The antibody in this study covered a largely helical surface of a bacterial HicA family toxin, the toxic partner of an addiction module. That surface combines a hydrophobic patch, a cluster of acidic side chains near the C-terminus and a polar edge.

Target: MKPKKVIKVLERNGFIVHHTTGSHYILKKEKLRVTILYHNKDLKPGTLASIIKQAGLTVDEFLDLL

Starting antibody Fv: VH: QVQLVQSGAEVKKPGSSVKVSCKASGGIYSSNFFSWVRQAPGQGLEYLGWIYLTTGETKYNEKFKGRVTITADKSTSTAYMELSSLRSEDTAVYYCARNARDPNGFGGTFAYWGQGTMVTVSS VL: DVVMTQSPLSLPVTLGQPASISCRSSQSLVNLFGLQELYWFQQRPGQSPRRLIYKASNRDSGVPDRFSGSGSGTDFTLKISRVEAEDVGVYYCMQRAKHPKTFGQGTKLEIK

Predicted complex (target, then binder):
């Protein structure tokens, strides 16, 4: 799962890309904030799980939104 | 505790439409997905699709795309399933179902089920 | 669509004896996190389905410990260690790994 696809799923869940700092994308929705290091490699499962949790989603919800 | 209460039984003629409602009440432990599943008399279970209340996004089983429309009213925690161009083979019990919202994210799907709504299509 | 094949379709069992229901999928049910997207439901006569097992082996709250799920990939099993009269009904497996979600044909459990 690459960062680009994760960002698209978060945008479908109402996040916006607020700004970038270097290679980091900062996404926001209401009071939630998610930081994603943008690269062309697959995210490790642990990193992906952390991003999902920061987004206020469960793993199951994220997988259904794919 | 989560409860899903569905609208009452309906008798419809071929070619018409039916709209079934599902109101969620109780606990905060269900996800914002409402799903629909049907069961023809004496037959197995068949998945129709879901709506995600947060964004209004829907996803349908392609078998029913074009005839099924799932909508929701977020303010009343109610989802609706409308099936158009009814045929006799659409006679079934229609269930709504919701996922568990487990803090660890592994609570899975279809943890909670409505009581079912019988829709009979006859000429 | 992923095809879910249950066996047997009819399962007469003597009270107090074990029962086993097989579910086979046409594709692997492993998700991105290594979990098995396989679910078991019980439908007692005249009732809505009730979830028993989620993610292949996790028993829901309130489900008796005589029910257990196992398996991985494409082969899954639901076991009842000692069948009781209240276990009569139809058991369905379901996959969530690939859209659309699909169910097995059902296994009707009856007391001999």
């Amino acid at each position: 799962m690459k960062p680009k696809k994760v960002i698209k799923v978060l945008e479908r869940n109402g996040f916006i890309v607020h700004h970038t700092t270097g290679s980091h994308y900062i996404l926001k929705k209401e009071k939630l904030r998610v930081t994603i290091l943008y690269h062309n490699k697959d995210l490790k499962p642990g990193t992906l799980a952390s991003i999902i949790k920061q987004a206020g989603l469960t793993v199951d919800e994220f997988l259904d939104l794919l | 505790q989560v409860q899903l209460v569905q609208s009452g039984a309906e008798v419809k003629k071929p070619g018409s439409s039916v709209k079934v409602s599902c109101k969620a009440s109780g606990g905060i432990y269900s996800s914002n997905f409402f799903s629909w599943v049907r069961q023809a008399p004496g037959q197995g279970l068949e998945y129709l699709g879901w709506i995600y209340l947060t964004t209004g996004e829907t996803k349908y089983n392609e078998k029913f795309k074009g005839r099924v429309t799932i909508t929701a009213d977020k303010s009343t925690s109610t989802a609706y399933m409308e099936l158009s161009s009814l045929r006799s083979e659409d006679t079934a019990v229609y269930y709504c179902a919701r996922n568990a919202r487990d803090p660890n994210g592994f609570g899975g799907t279809f943890a909670y089920w409505g009581q079912g709504t019988m829709v009979t299509v006859s000429s | 669509d992923v095809v879910m094949t249950q066996s047997p379709l009819s399962l007469p069992v003597t009270l107090g004896q074990p029962a086993s229901i097989s579910c086979r999928s046409s594709q692997s049910l492993v998700n991105l996190f290594g979990l098995q997207e396989l679910y078991w439901f019980q439908q007692r006569p005249g009732q809505s389905p009730r979830r028993l097992i989620y993610k292949a082996s996790n028993r829901d709250s309130g489900v008796p410990d005589r029910f257990s799920g196992s398996g991985s990939g494409t082969d899954f099993t639901l076991k009842i260690s000692r069948v009781e009269a209240e276990d009569v009904g139809v058991y369905y497996c379901m996959q969530r790994a690939k859209h659309p979600k699909t169910f097995g044909q059902g296994t009707k459990l009856e007391i001999k």

Residues are numbered sequentially along each chain. All structures and outcomes here came from computational prediction, and none was confirmed by experiment.

## Mutant 1: heavy 108, light 33

G to K at heavy position 108, with F to L at light position 33, left predicted binding about the same. Light F33, in CDR-L1, had rested on the target's hydrophobic patch: P45, L48, A49, I52, V59 and L63. The smaller leucine kept most of this footprint, missing I52 and L63. Heavy 108 lost its backbone hydrogen bond to target D60, but neighbouring CDR-H3 backbone formed new ones, perhaps compensating.

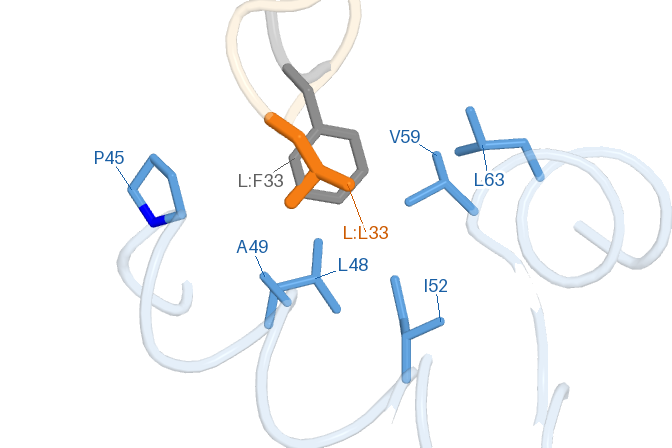
F to L at light 33 beside target P45, I52 and L63, with the old side chain gray, the new one orange and target residues blue. The close-ups each come from a single predicted structure, whose polar contacts are dashed; a bond that most other predictions lack is treated as absent in the text.

## Mutant 2: heavy 52, 57 and 102

Predicted affinity held steady with Y to N at heavy position 52, E to A at 57 and D to A at 102. In CDR-H2, asparagine preserved tyrosine's hydrogen bond to target N13, while heavy W50 took over the packing against target L65. The salt bridge from heavy 57 to target R12 disappeared, suggesting it was dispensable.

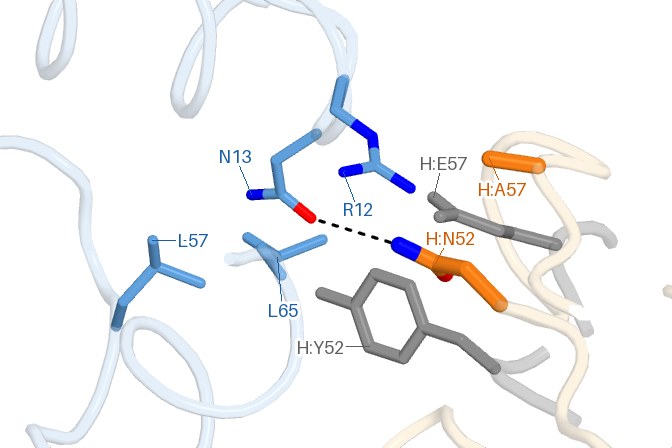
Y to N at heavy 52 and E to A at heavy 57, near target R12, N13 and L65.

## Mutant 3: heavy 101, light 33

With R to H at heavy position 101 and F to Y at light position 33, the modelled interface deteriorated. Histidine lost arginine's salt bridge to target E61, hydrogen bond to the G56 backbone and contact with T58. Tyrosine, which adds a polar hydroxyl, covered only A49 and V59 of the target's patch. Either loss could be responsible.

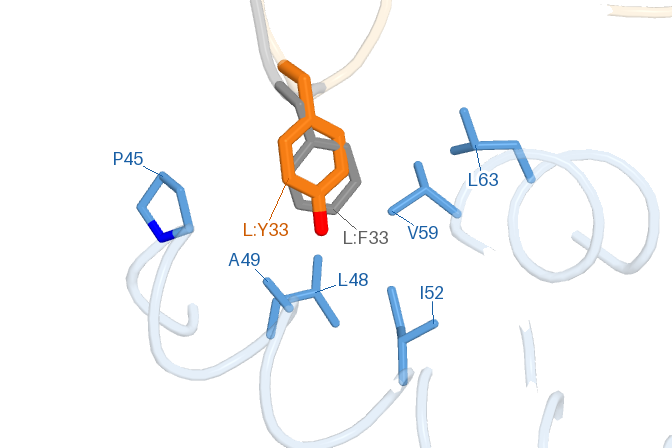
F to Y at light 33, beside target A49 and V59.

## Mutant 4: heavy 33 and 105

This mutant, F to Y at heavy position 33 and G to Y at 105, was predicted to bind worse. Heavy F33, in CDR-H1, had lain against target E61, D64 and L65, and tyrosine lost L65. Heavy Y105 gained packing against target K53 and T58, but heavy R101 let go of target G56. The added bulk may have shifted the fit.

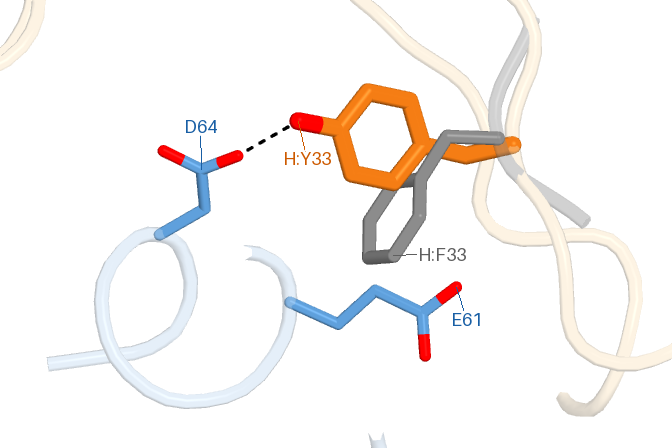
F to Y at heavy 33 near target E61 and D64, with the old binder overlaid on the new pose.

## Mutant 5: heavy 52 and 109, light 60

Y to N at heavy position 52, T to I at heavy 109 and D to A at light 60 made little difference to predicted affinity. Again heavy N52 bonded to target N13 while heavy W50 covered target L65. The isoleucine only grazed the target, and light 60 stayed out of contact.

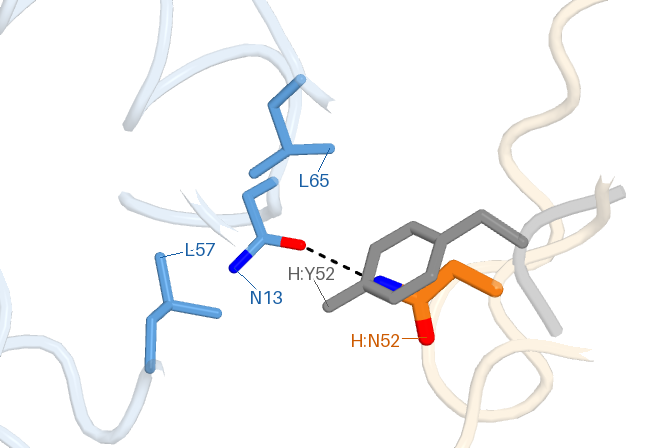
Y to N at heavy 52, near target N13 and L65.

## Mutant 6: heavy 33, 52 and 55

The modelled interface was about as good after F to W at heavy position 33, Y to V at 52 and T to Q at 55. Tryptophan retained contact with target E61 and L65. Valine lost touch with the target, but heavy Q55 supplied a hydrogen bond to target N13, possibly replacing tyrosine's.

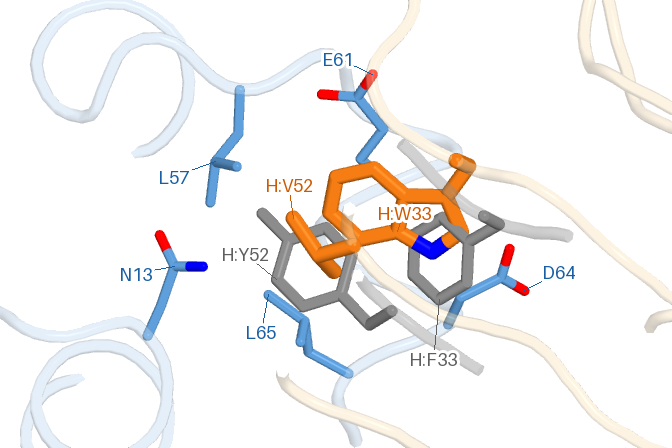
F to W at heavy 33 and Y to V at heavy 52, near target N13, E61 and L65.

## Mutant 7: heavy 50 and 52, light 33

With W to N at heavy position 50, Y to H at heavy 52 and F to Y at light 33, predicted affinity fell. Histidine lost the hold on target N13 and L65, and heavy 50 no longer had a ring to fill in. Light Y33 again covered less of the patch, so both chains may have contributed.

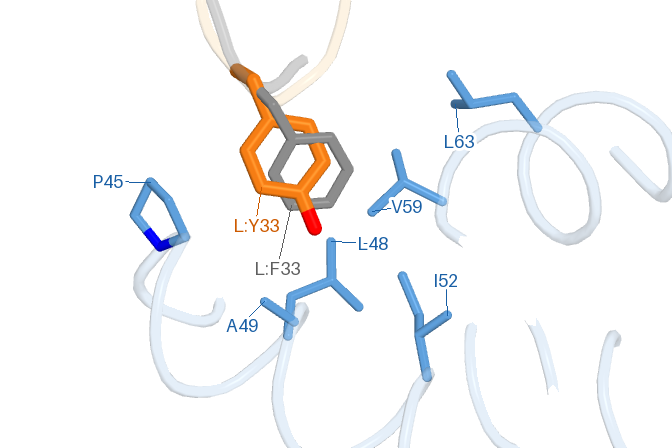
F to Y at light 33, beside target P45, A49 and V59.

## Mutant 8: heavy 102 and 105, light 32

D to L at heavy position 102, G to I at heavy 105 and L to I at light 32 left predicted binding essentially unchanged. Neither new CDR-H3 side chain did more than brush the target, and light I32 met target L63 as leucine had. The extra hydrophobic bulk apparently found little to bury against.

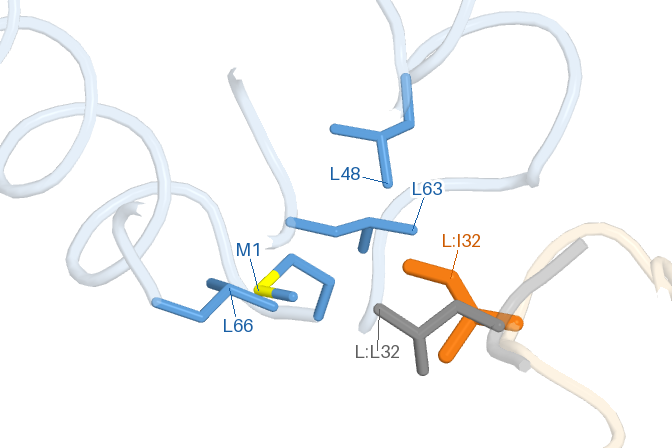
L to I at light 32, near target M1, L48 and L63.

## Mutant 9: heavy 57, light 33

E to D at heavy position 57 and F to D at light position 33 were together predicted to diminish binding. Heavy D57 kept the salt bridge to target R12, whereas light D33 lost nearly all contact with the patch. The latter is the likelier cause, since a short, charged side chain is costly to bury against hydrophobic residues.

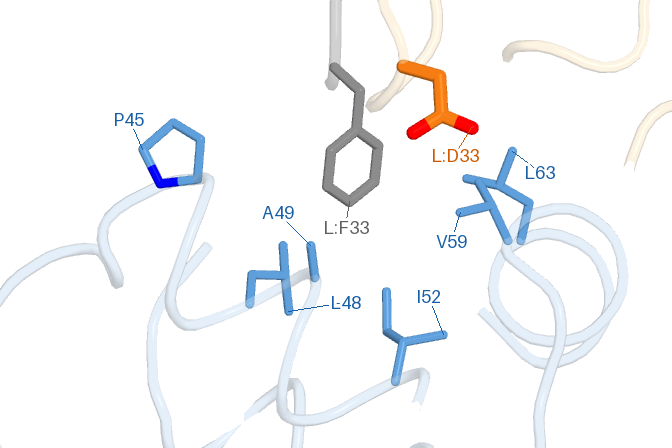
F to D at light 33, beside target L48, I52 and V59.

## Mutant 10: heavy 57 and 110

With E to Y at heavy position 57 and F to L at 110, predicted affinity rose, and this mutant replaced the starting antibody as the best design so far. Tyrosine traded the salt bridge to target R12 for a hydrogen bond plus packing, which suits arginine's long, flat-ended side chain. Heavy 110 had no consistent target contact before or after, though an indirect effect remains possible.

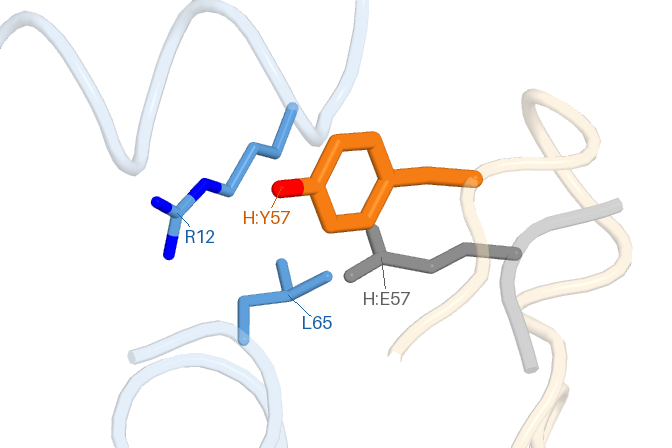
E to Y at heavy 57, near target R12 and L65.

## Mutant 11: heavy 52 and 57

Y to N at heavy position 52, with Y back to E at 57, made predicted binding weaker than in the best design so far. Heavy N52 still bonded to target N13, but glutamate merely lay against target R12. Heavy T55 also lost a hydrogen bond to the target's R12 backbone, and heavy R101 its salt bridge to target E61.

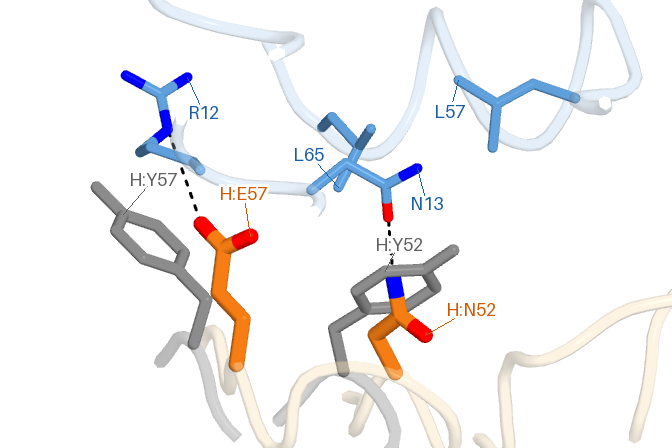
Y to N at heavy 52 and Y to E at heavy 57, near target R12 and N13.

## Mutant 12: heavy 52 and 57 again

When Y to N at heavy position 52 came with Y to A at 57, the modelled interface deteriorated. Both small side chains only skimmed the target's R12 and N13, and heavy T55 again lost its bond to the target backbone. Because heavy N52 had been tolerated earlier, these two mutants point toward the loss of heavy Y57, without isolating it.

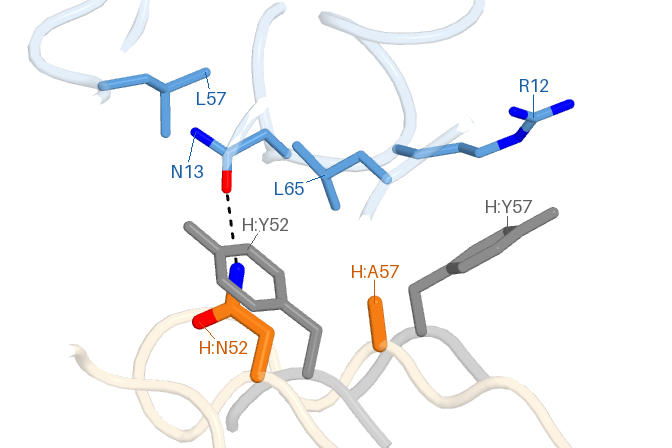
Y to N at heavy 52 and Y to A at heavy 57, near target R12 and N13.

## Mutant 13: heavy 31, light 37

S to N at heavy position 31 and E to Q at light position 37 were predicted to boost binding, and both joined the best design so far. Where serine had made no lasting contact, asparagine hydrogen bonded to target E61 and the G56 backbone. Heavy R101 regained its own bond to that backbone. Glutamine removed a negative charge beside target D60, plausibly easing repulsion. Either mutation, or both, could explain the gain.

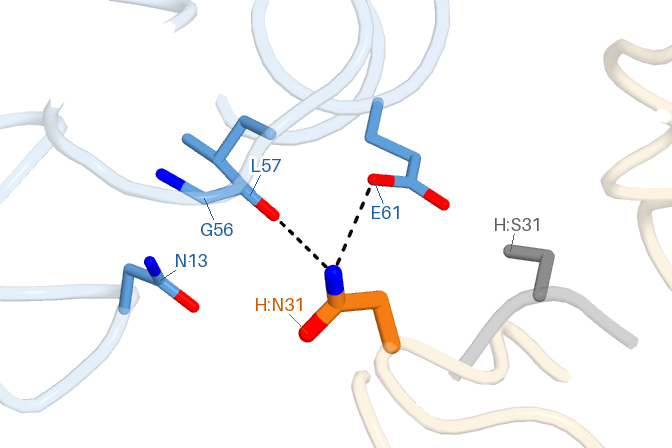
S to N at heavy 31 near target G56 and E61, with the old binder overlaid on the new pose.

## Mutant 14: heavy 33 and 109

After F to V at heavy position 33 and T to H at 109, predicted affinity fell sharply, and neither mutation was kept. Valine lost all the ring's contacts with target E61, D64 and L65, and heavy R101 slipped from target G56 and T58. Histidine gained a hydrogen bond to target D64. The missing ring is the simplest explanation, although histidine may also have disturbed CDR-H3.

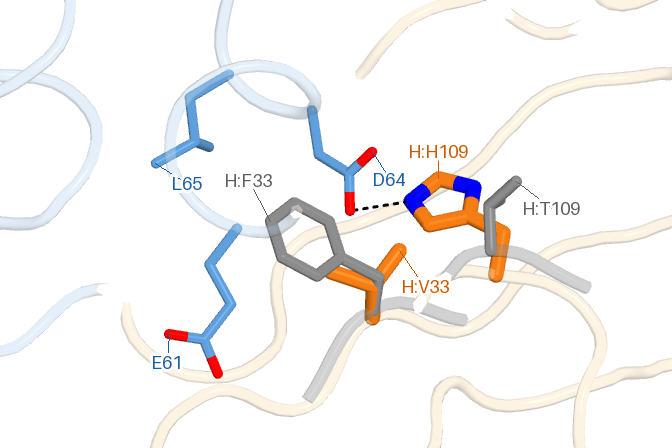
F to V at heavy 33 and T to H at heavy 109, near target E61, D64 and L65.

## Mutant 15: heavy 54, light 32 and 99

With T to Q at heavy position 54, L to I at light 32 and H to N at light 99, the modelled interface improved, and all three were kept. The longer glutamine hydrogen bonded to target K29, and light N99, in CDR-L3, to the target's L66 backbone. Light I32 kept target L48 but gave up M1 and P45, so the new polar contacts seem the likelier source of the gain.

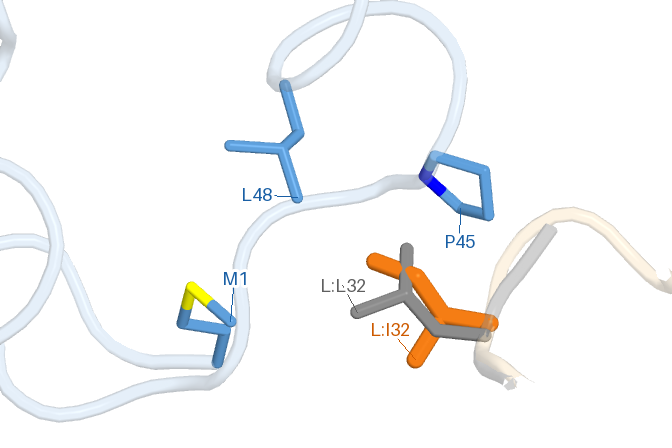
L to I at light 32, near target M1, P45 and L48.

## What the target wants

Mutant 15 was the best design overall, predicted to bind far better than the start. It carried heavy N31, Q54, Y57 and L110, and light I32, Q37 and N99.

Final design: VH: QVQLVQSGAEVKKPGSSVKVSCKASGGIYSNNFFSWVRQAPGQGLEYLGWIYLQTGYTKYNEKFKGRVTITADKSTSTAYMELSSLRSEDTAVYYCARNARDPNGFGGTLAYWGQGTMVTVSS VL: DVVMTQSPLSLPVTLGQPASISCRSSQSLVNIFGLQQLYWFQQRPGQSPRRLIYKASNRDSGVPDRFSGSGSGTDFTLKISRVEAEDVGVYYCMQRAKNPKTFGQGTKLEIK

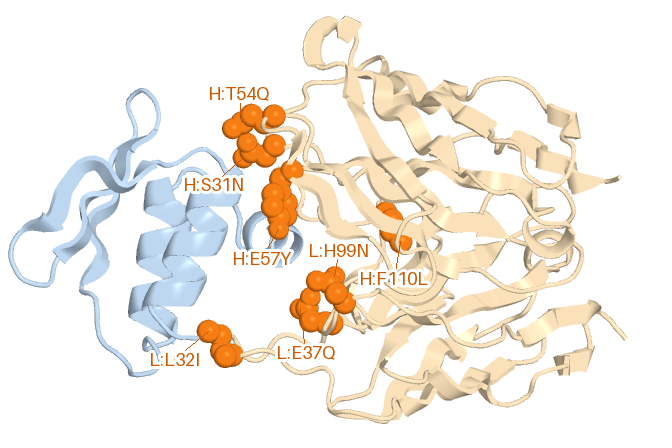
The final complex, with the target pale blue, the binder pale orange and side chains that differ from the start as orange spheres.

Since mutations always came in groups, individual preferences are inferences. The predictions favor a large nonpolar side chain, F or L, at light 33 on the hydrophobic patch, and F or W at heavy 33, reaching target L65. They favor meeting the target's acidic D60, E61 and D64 with positive charges at heavy R101, light K55 and light R96, supported by neutral amides at heavy 31 and light 37.

Around the rim, they favor tyrosine at heavy 57 against target R12, a hydrogen bond partner for target N13 at heavy 52 or 55, and amides at heavy 54 and light 99. They argue against tyrosine at position 33 of either chain, aspartate at light 33, a small side chain at heavy 33, and giving up heavy R101.